Researcher: What surface does this minibinder cover on its target, a HEAT repeat domain-containing protein from Brugia pahangi?

The target sequence is MQKSEAWNSKIIPTIASKVAEQLTLPRWECRDNALSQLTVLVKYGYNGSELIPCITDMVKNDEEPYVRGEALALLNQIGNRTDLNNLAASVLLSDSDSAPRIEAAQILRNGLPQTEKLCLDVIPKILYDEDIALHRIVIDLCAALVIDDRNEELKGLLIKFLEQDEVDCYEELSEMLYGKSKELEQSKDNDDLEYIFNVLAKQDDEDFDKDCYDL

The starting binder is KMYYLVFSRNFLLILKDEKDAKDFYDRLKENAPDDEVIDFIEVDEEEVSYEELLDLQQEIFKQ

The two are predicted to dock like this:
Amino acid sequence: MQKSEAWNSKIIPTIASKVAEQLTLPRWECRDNALSQLTVLVKYGYNGSELIPCITDMVKNDEEPYVRGEALALLNQIGNRTDLNNLAASVLLSDSDSAPRIEAAQILRNGLPQTEKLCLDVIPKILYDEDIALHRIVIDLCAALVIDDRNEELKGLLIKFLEQDEVDCYEELSEMLYGKSKELEQSKDNDDLEYIFNVLAKQDDEDFDKDCYDL
Amino acid sequence: KMYYLVFSRNFLLILKDEKDAKDFYDRLKENAPDDEVIDFIEVDEEEVSYEELLDLQQEIFKQ
């Protein structure tokens, strides 16, 4: 679809200006709606670069966790990649709510391999976090790094984590690793993944999952 | 020929009649809460199609 000059110079900027006025309103629903609508407008050609400082401040300081998460998602579309990755790492480490932390983890995951160094620093500090909603995305991130065989440190951490008796995300992790195991059938060196898979099979010491491996 | 757009937080109204559009805008302005976002936009039909405007309307107010 080809956009006219009026579209890019009048319609989209005018609507975006009015939507952006909602970013400072006291009701969180208005701020959240504004961020969602700006995200759509960016897809329609809105250049949101001048809003980056405001939206960055919302990630750090907005009282409503849904607003912090939505603001981070918008920065993912309009922000400087390095600044975004550093902010996502900070959110994942320090935010009190799972919603913005999950968004931050997805940003770091989607930024691989460029985000590998940040992941090395962050993941060991949050792997034992009490927030179960976070476990799945963090472990998927760890598994992605382990499967590529590019980070021995994270492999060791994931293996050590999986050796615990009461891993709350065990079933979800098993499903993710089973899917990754099928992808690795084309790889000839997956000893660490096989070990991880066997640890998971031991923790699922129930009748039927042992049959899946036919060991 | 012109499209007249009345934009609010919850809708984008696309009208062909300037008087109707201005009447709707004026009523919304008069009756809206202080934090309501309201705007009026005129655009030439040669510059945008109705279908393009409908696509925006559907995307920006997606539930």

Modeller: It covers a mostly helical surface near the target's N-terminus, where nonpolar Trp7, Ile11, Ile15 and Tyr44 lie among polar residues such as Lys18 and Gln22. All structures and outcomes here are computed, and no experiment confirms them. Each mutant is compared with the template, the best binder so far.

Researcher: What does leucine in place of the binder's loop residue Glu47 do?

Modeller: It is predicted to be damaging. Glu47 touches target Ala6 and makes a backbone hydrogen bond with Ser4. The mutant has no reliable pose, so its contacts are unknown.

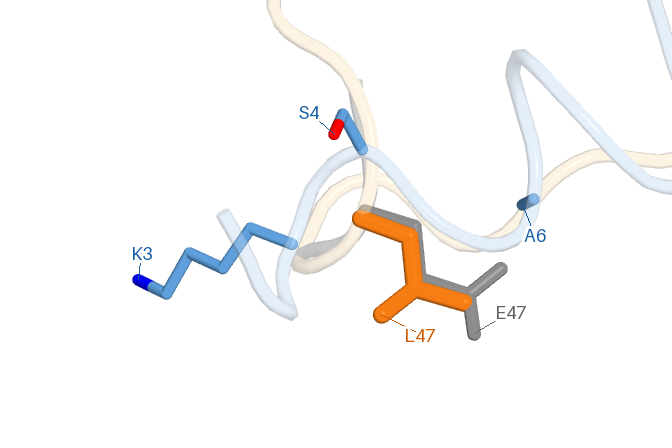
Leucine in place of Glu47 near target Lys3, Ser4 and Ala6, with the old side chain gray, the new one orange and target residues blue. The close-ups each come from a single predicted structure, whose polar contacts are dashed; the discussion ignores those that don't recur across predictions.

Researcher: And methionine in place of Ile41, in the third strand?

Modeller: That is also predicted to be damaging. Isoleucine rests against target Thr14 and Ile15, and methionine additionally reaches Lys10 and Ile11. However, binder Asp55 and Leu56 lose contact with target Tyr44, which may outweigh the gain.

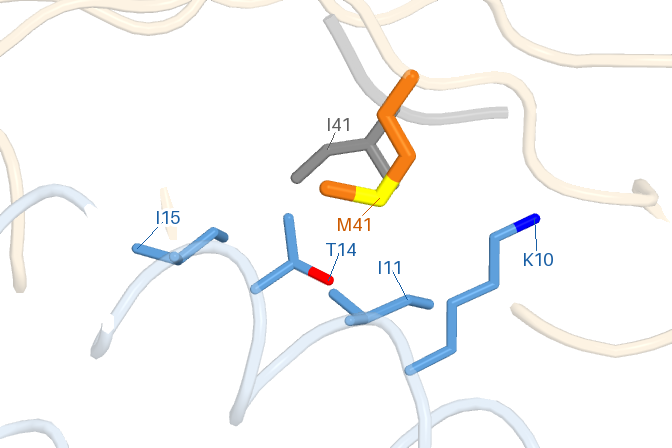
Methionine in place of Ile41, with target Lys10, Ile11, Thr14 and Ile15.

Researcher: What about valine in place of Leu5, in the first strand?

Modeller: The prediction is severely damaging. Leu5 only grazes target Ile11, yet the mutant cannot be placed with confidence. Perhaps leucine supports the binder's own fold.

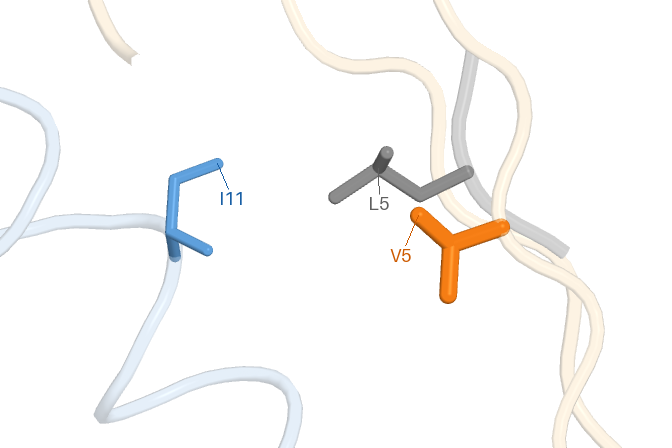
Valine in place of Leu5, with target Ile11.

Researcher: How does glutamate in place of Arg9, in a loop, fare?

Modeller: It is predicted to be very damaging. Arg9 hydrogen-bonds to target Gln22 and, through backbone, to Gln37. It sits near the target's positive Arg27, so reversing its charge might seem attractive, but no dependable pose results.

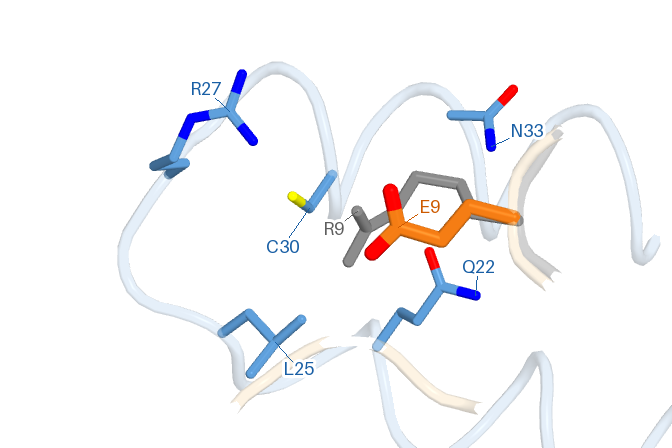
Glutamate in place of Arg9, with target Gln22, Leu25 and Arg27.

Researcher: What happens with methionine in place of Leu5?

Modeller: This substitution is predicted to be damaging, though less so than valine. The pose is again uncertain. Both replacements are nonpolar, which suggests that leucine's shape matters beyond its light contact with target Ile11.

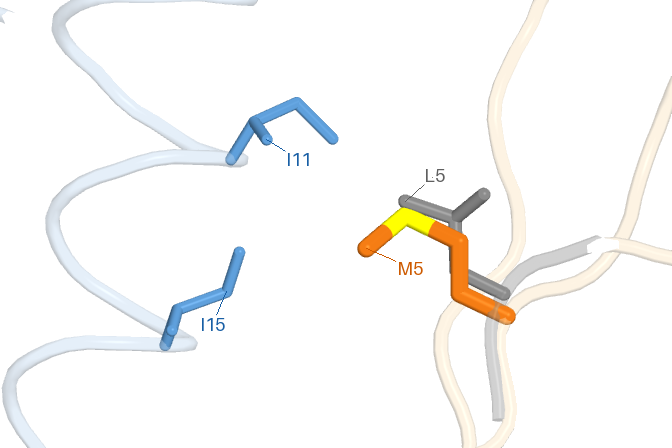
Methionine in place of Leu5, with target Ile11 and Ile15.

Researcher: And asparagine in place of Leu53, in the second helix?

Modeller: It is predicted to be highly damaging. Leu53 just brushes target Trp7 and Ile11, and the mutant finds no convincing pose. A polar amide may suit neither these greasy neighbours nor the binder's helix.

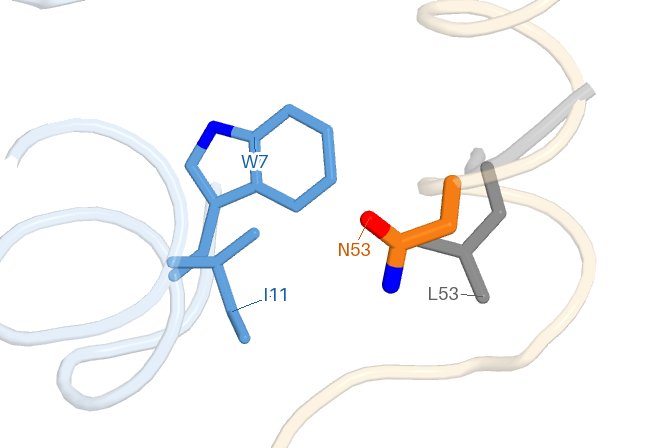
Asparagine in place of Leu53, with target Trp7 and Ile11.

Researcher: What does valine in place of Glu47 do?

Modeller: The predicted effect is severely damaging, more so than with leucine. No trustworthy pose remains to show what becomes of the contacts with target Ser4 and Ala6. This loop position may prefer a polar side chain.

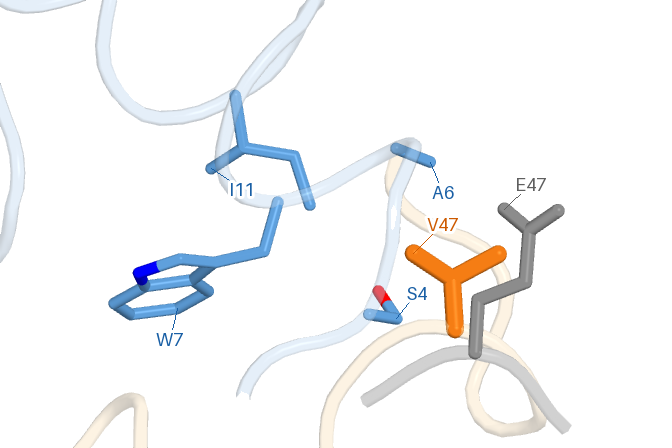
Valine in place of Glu47, with target Ser4, Ala6, Trp7 and Ile11.

Researcher: How about tyrosine in place of Phe61, late in the second helix?

Modeller: Tyrosine is predicted to be very damaging. Phe61 hardly meets target Gln37, and the mutant's placement is unreliable. The contacts do not explain why an added hydroxyl costs so much.

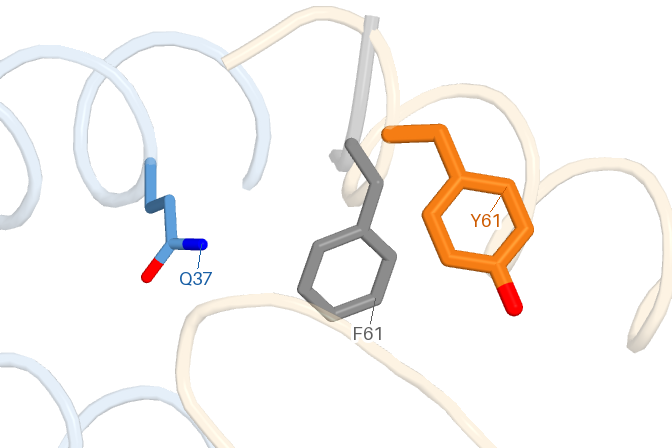
Tyrosine in place of Phe61, laid onto the earlier design's pose, with target Gln37.

Researcher: And threonine in place of the loop residue Val37?

Modeller: That is predicted to be advantageous, and the mutant becomes the template. Valine leans on target Lys18 and Gln22, whereas the similarly sized threonine hydrogen-bonds to Lys18. Binder Asp39 gains a salt bridge to that lysine, although Asp35 loses its bridge to target Arg27. Polar partners for Lys18 plausibly account for the benefit.

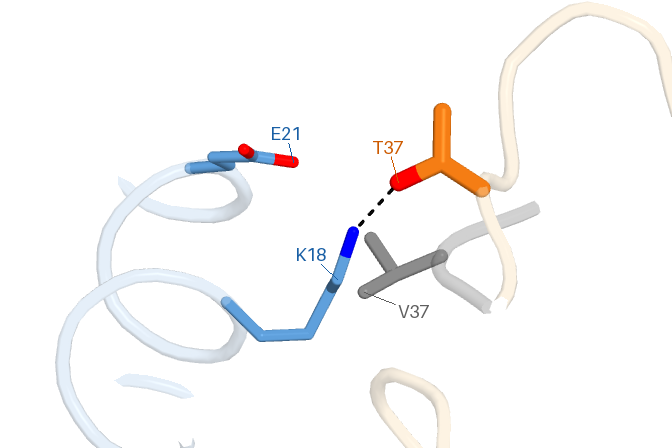
Threonine in place of Val37, with target Lys18 and Glu21 and the old binder laid onto the new pose.

Researcher: What comes of valine in place of Phe7, in the first strand?

Modeller: It is predicted to be advantageous, so it joins Thr37 in the template. Phenylalanine contacts target Thr14, Ile15 and Lys18, and valine retains Ile15 and Lys18. Binder Arg9 and Thr37 gain contacts with target Glu21, and binder Leu12 reaches Ile15. Removing the ring may let these neighbours settle closer.

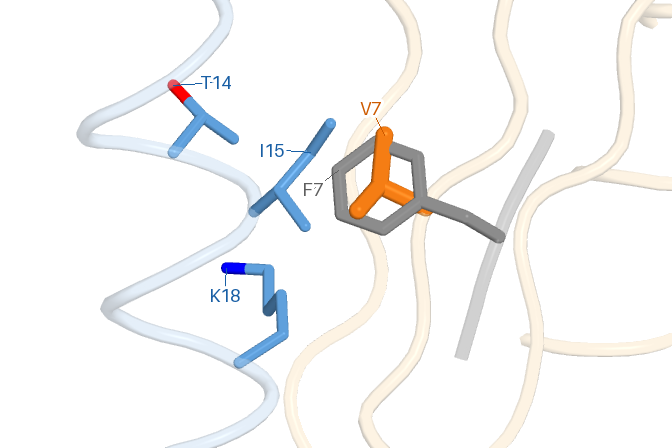
Valine in place of Phe7, with target Thr14, Ile15 and Lys18.

Researcher: And threonine in place of Glu36, in a loop?

Modeller: The substitution is predicted to be tolerated, with no real change, and the template stands. Either residue only skims target Glu21. Binder Thr37 loses its backbone hydrogen bond with Glu21 at no evident cost.

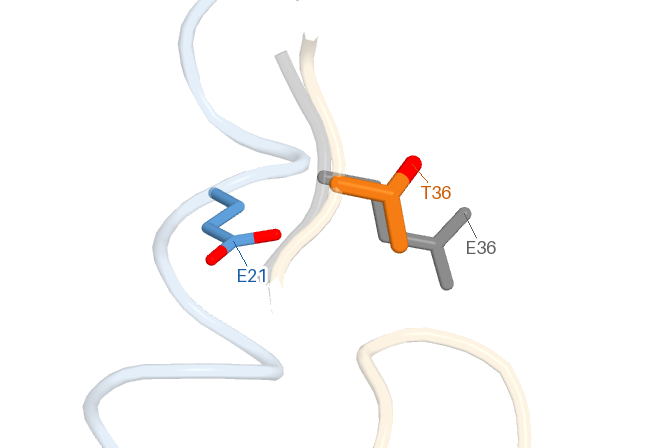
Threonine in place of Glu36, with target Glu21.

Researcher: What about arginine in place of Val7?

Modeller: Arginine is predicted to be severely damaging. Valine sits against target Ile15 and Lys18, but arginine makes no lasting contact and the binder adopts another pose. A long, positive side chain probably fits poorly between a nonpolar residue and a lysine.

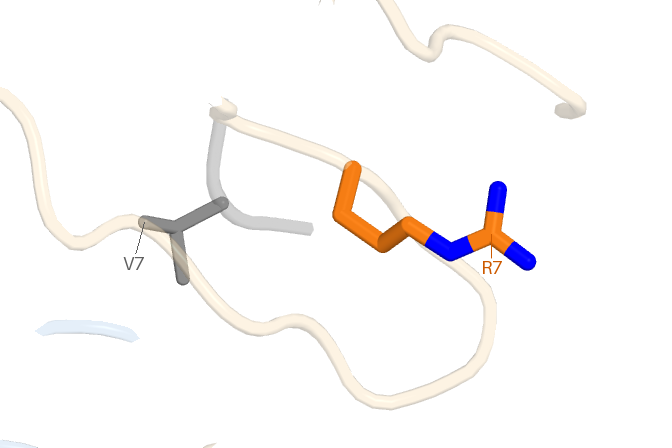
Arginine in place of Val7, with the old binder laid onto the new pose and no target residue close enough to draw.

Researcher: How does valine in place of Ile60, in the second helix, fare?

Modeller: It is predicted to be advantageous and is carried into the template. Isoleucine touches target Gln37, Val40 and Leu41. Valine gives up Val40, keeps the others and adds a backbone hydrogen bond with Gln37. Binder Arg9 also forms a salt bridge with target Glu21, so the smaller nonpolar residue may improve the overall seating.

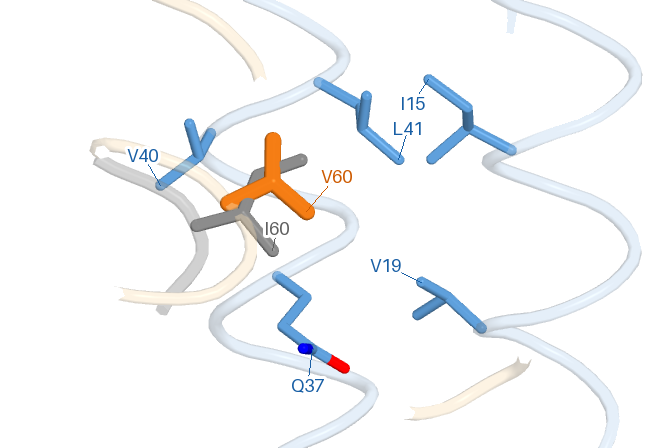
Valine in place of Ile60, with target Gln37, Val40 and Leu41.

Researcher: And tyrosine in place of Arg9?

Modeller: This is predicted to be tolerated, leaving the template unchanged. The salt bridge to target Glu21 goes, but tyrosine lies against Gln22 and Leu25 and makes a backbone hydrogen bond with Gln37. Positive charge thus seems dispensable, and the earlier glutamate may have suffered from its negative charge near Glu21.

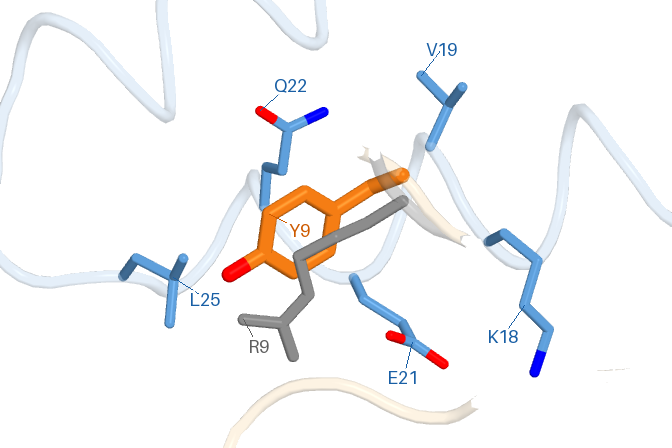
Tyrosine in place of Arg9, with target Glu21, Gln22 and Leu25.

Researcher: What does glutamate in place of Ile41 do?

Modeller: It is predicted to be highly damaging. In this template, isoleucine covers target Lys10, Ile11 and Thr14. Glutamate holds on to none of them, and the pose changes. Taken with methionine, this suggests a preference for a branched, nonpolar side chain.

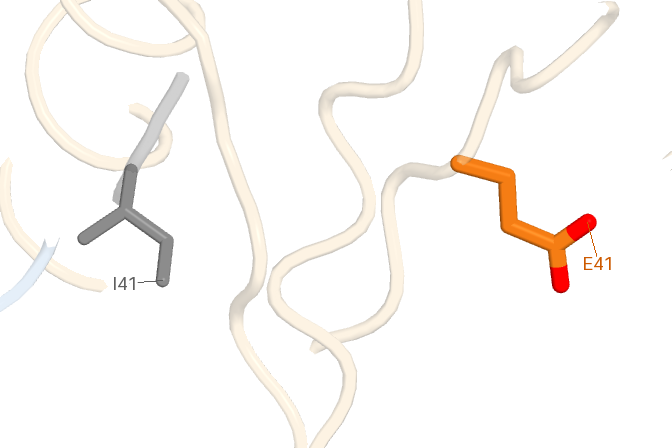
Glutamate in place of Ile41, with the old binder laid onto the new pose and no target residue close enough to draw.

Researcher: And phenylalanine in place of Ala32, in a loop?

Modeller: The prediction is damaging. Neither residue touches the target consistently, but binder Val7 loses target Thr14 and Lys18, and Arg9 loses its bridge to Glu21. The added bulk presumably acts indirectly.

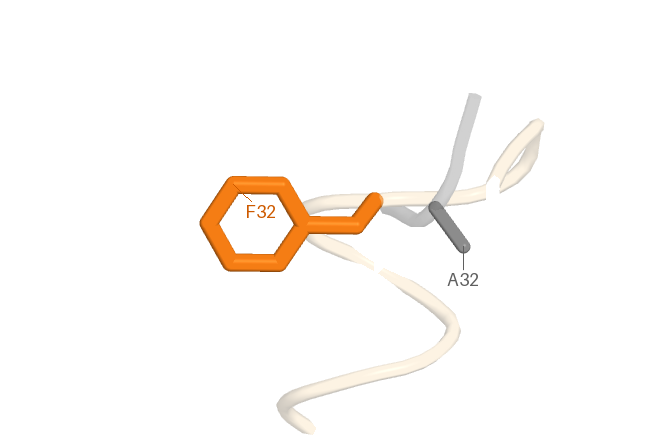
Phenylalanine in place of Ala32, with no target residue close enough to draw.

Researcher: What about asparagine in place of Val60?

Modeller: It is predicted to be very damaging. Asparagine adds a hydrogen bond to the backbone of target Gln37 and touches Val40, but abandons Leu41. Binder Thr37 also loses contacts with target Glu21. The new bond apparently cannot make up for the lost nonpolar fit.

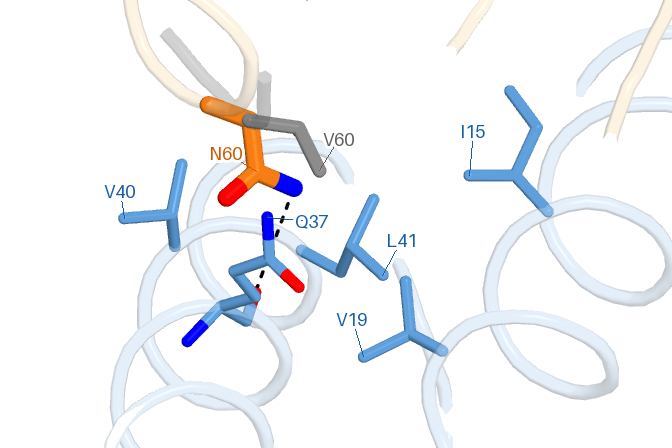
Asparagine in place of Val60, with target Gln37, Val40 and Leu41.

Researcher: And alanine in place of Val7?

Modeller: Alanine is predicted to be tolerated, so valine stays. In this template valine contacts target Thr14, Ile15 and Lys18. Alanine scarcely reaches the latter two, but binder Leu12 gains contact with Ile15, perhaps compensating.

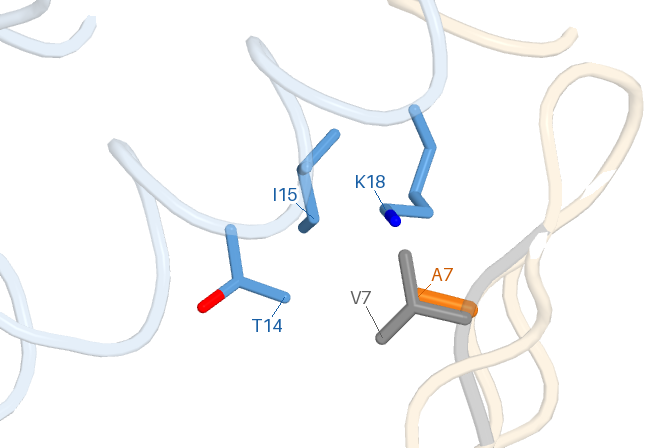
Alanine in place of Val7, with target Thr14, Ile15 and Lys18.

Researcher: Which design comes out best overall?

Modeller: The template carrying Val7, Thr37 and Val60 is predicted to be far better than the start, and its interface is modelled with confidence.

Its sequence is KMYYLVVSRNFLLILKDEKDAKDFYDRLKENAPDDETIDFIEVDEEEVSYEELLDLQQEVFKQ

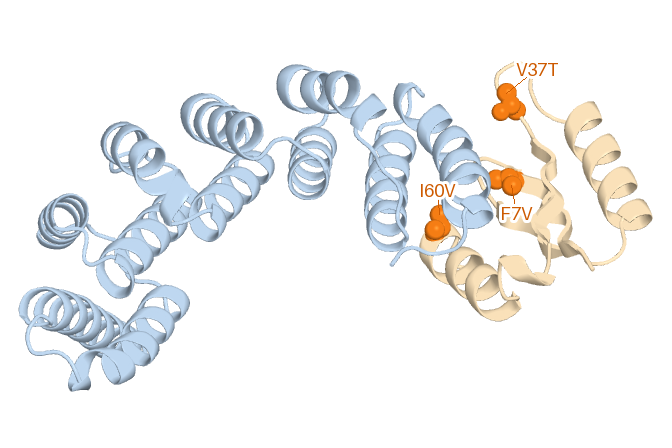
The whole final complex, with the target pale blue, the binder pale orange and side chains that differ from the start as orange spheres.

Researcher: What does this target want from a binder?

Modeller: The predictions favor nonpolar cover for its hydrophobic patch. Binder Leu5, Ile41, Val43, Val48 and Leu53 surround target Ile11, binder Leu56 meets target Trp7, Ile12 and Tyr44, and binder Phe61 meets target Ile15 and Val19. They also favor modest size: valine or alanine at binder position 7, facing Ile15 and Lys18, and valine at position 60, against Gln37 and Leu41.

On the polar side, they favor binder Thr37 and Asp39 as partners for target Lys18, with Thr37 also engaging Glu21. Arginine or tyrosine serves at binder position 9, beside target Gln22.

They disfavor arginine at binder position 7, glutamate at 9 or 41, asparagine at 53 or 60, nonpolar replacements for Glu47, and bulk at 32. Even the conservative substitutions at Leu5, Ile41 and Phe61 are predicted to be damaging, so those residues are best kept.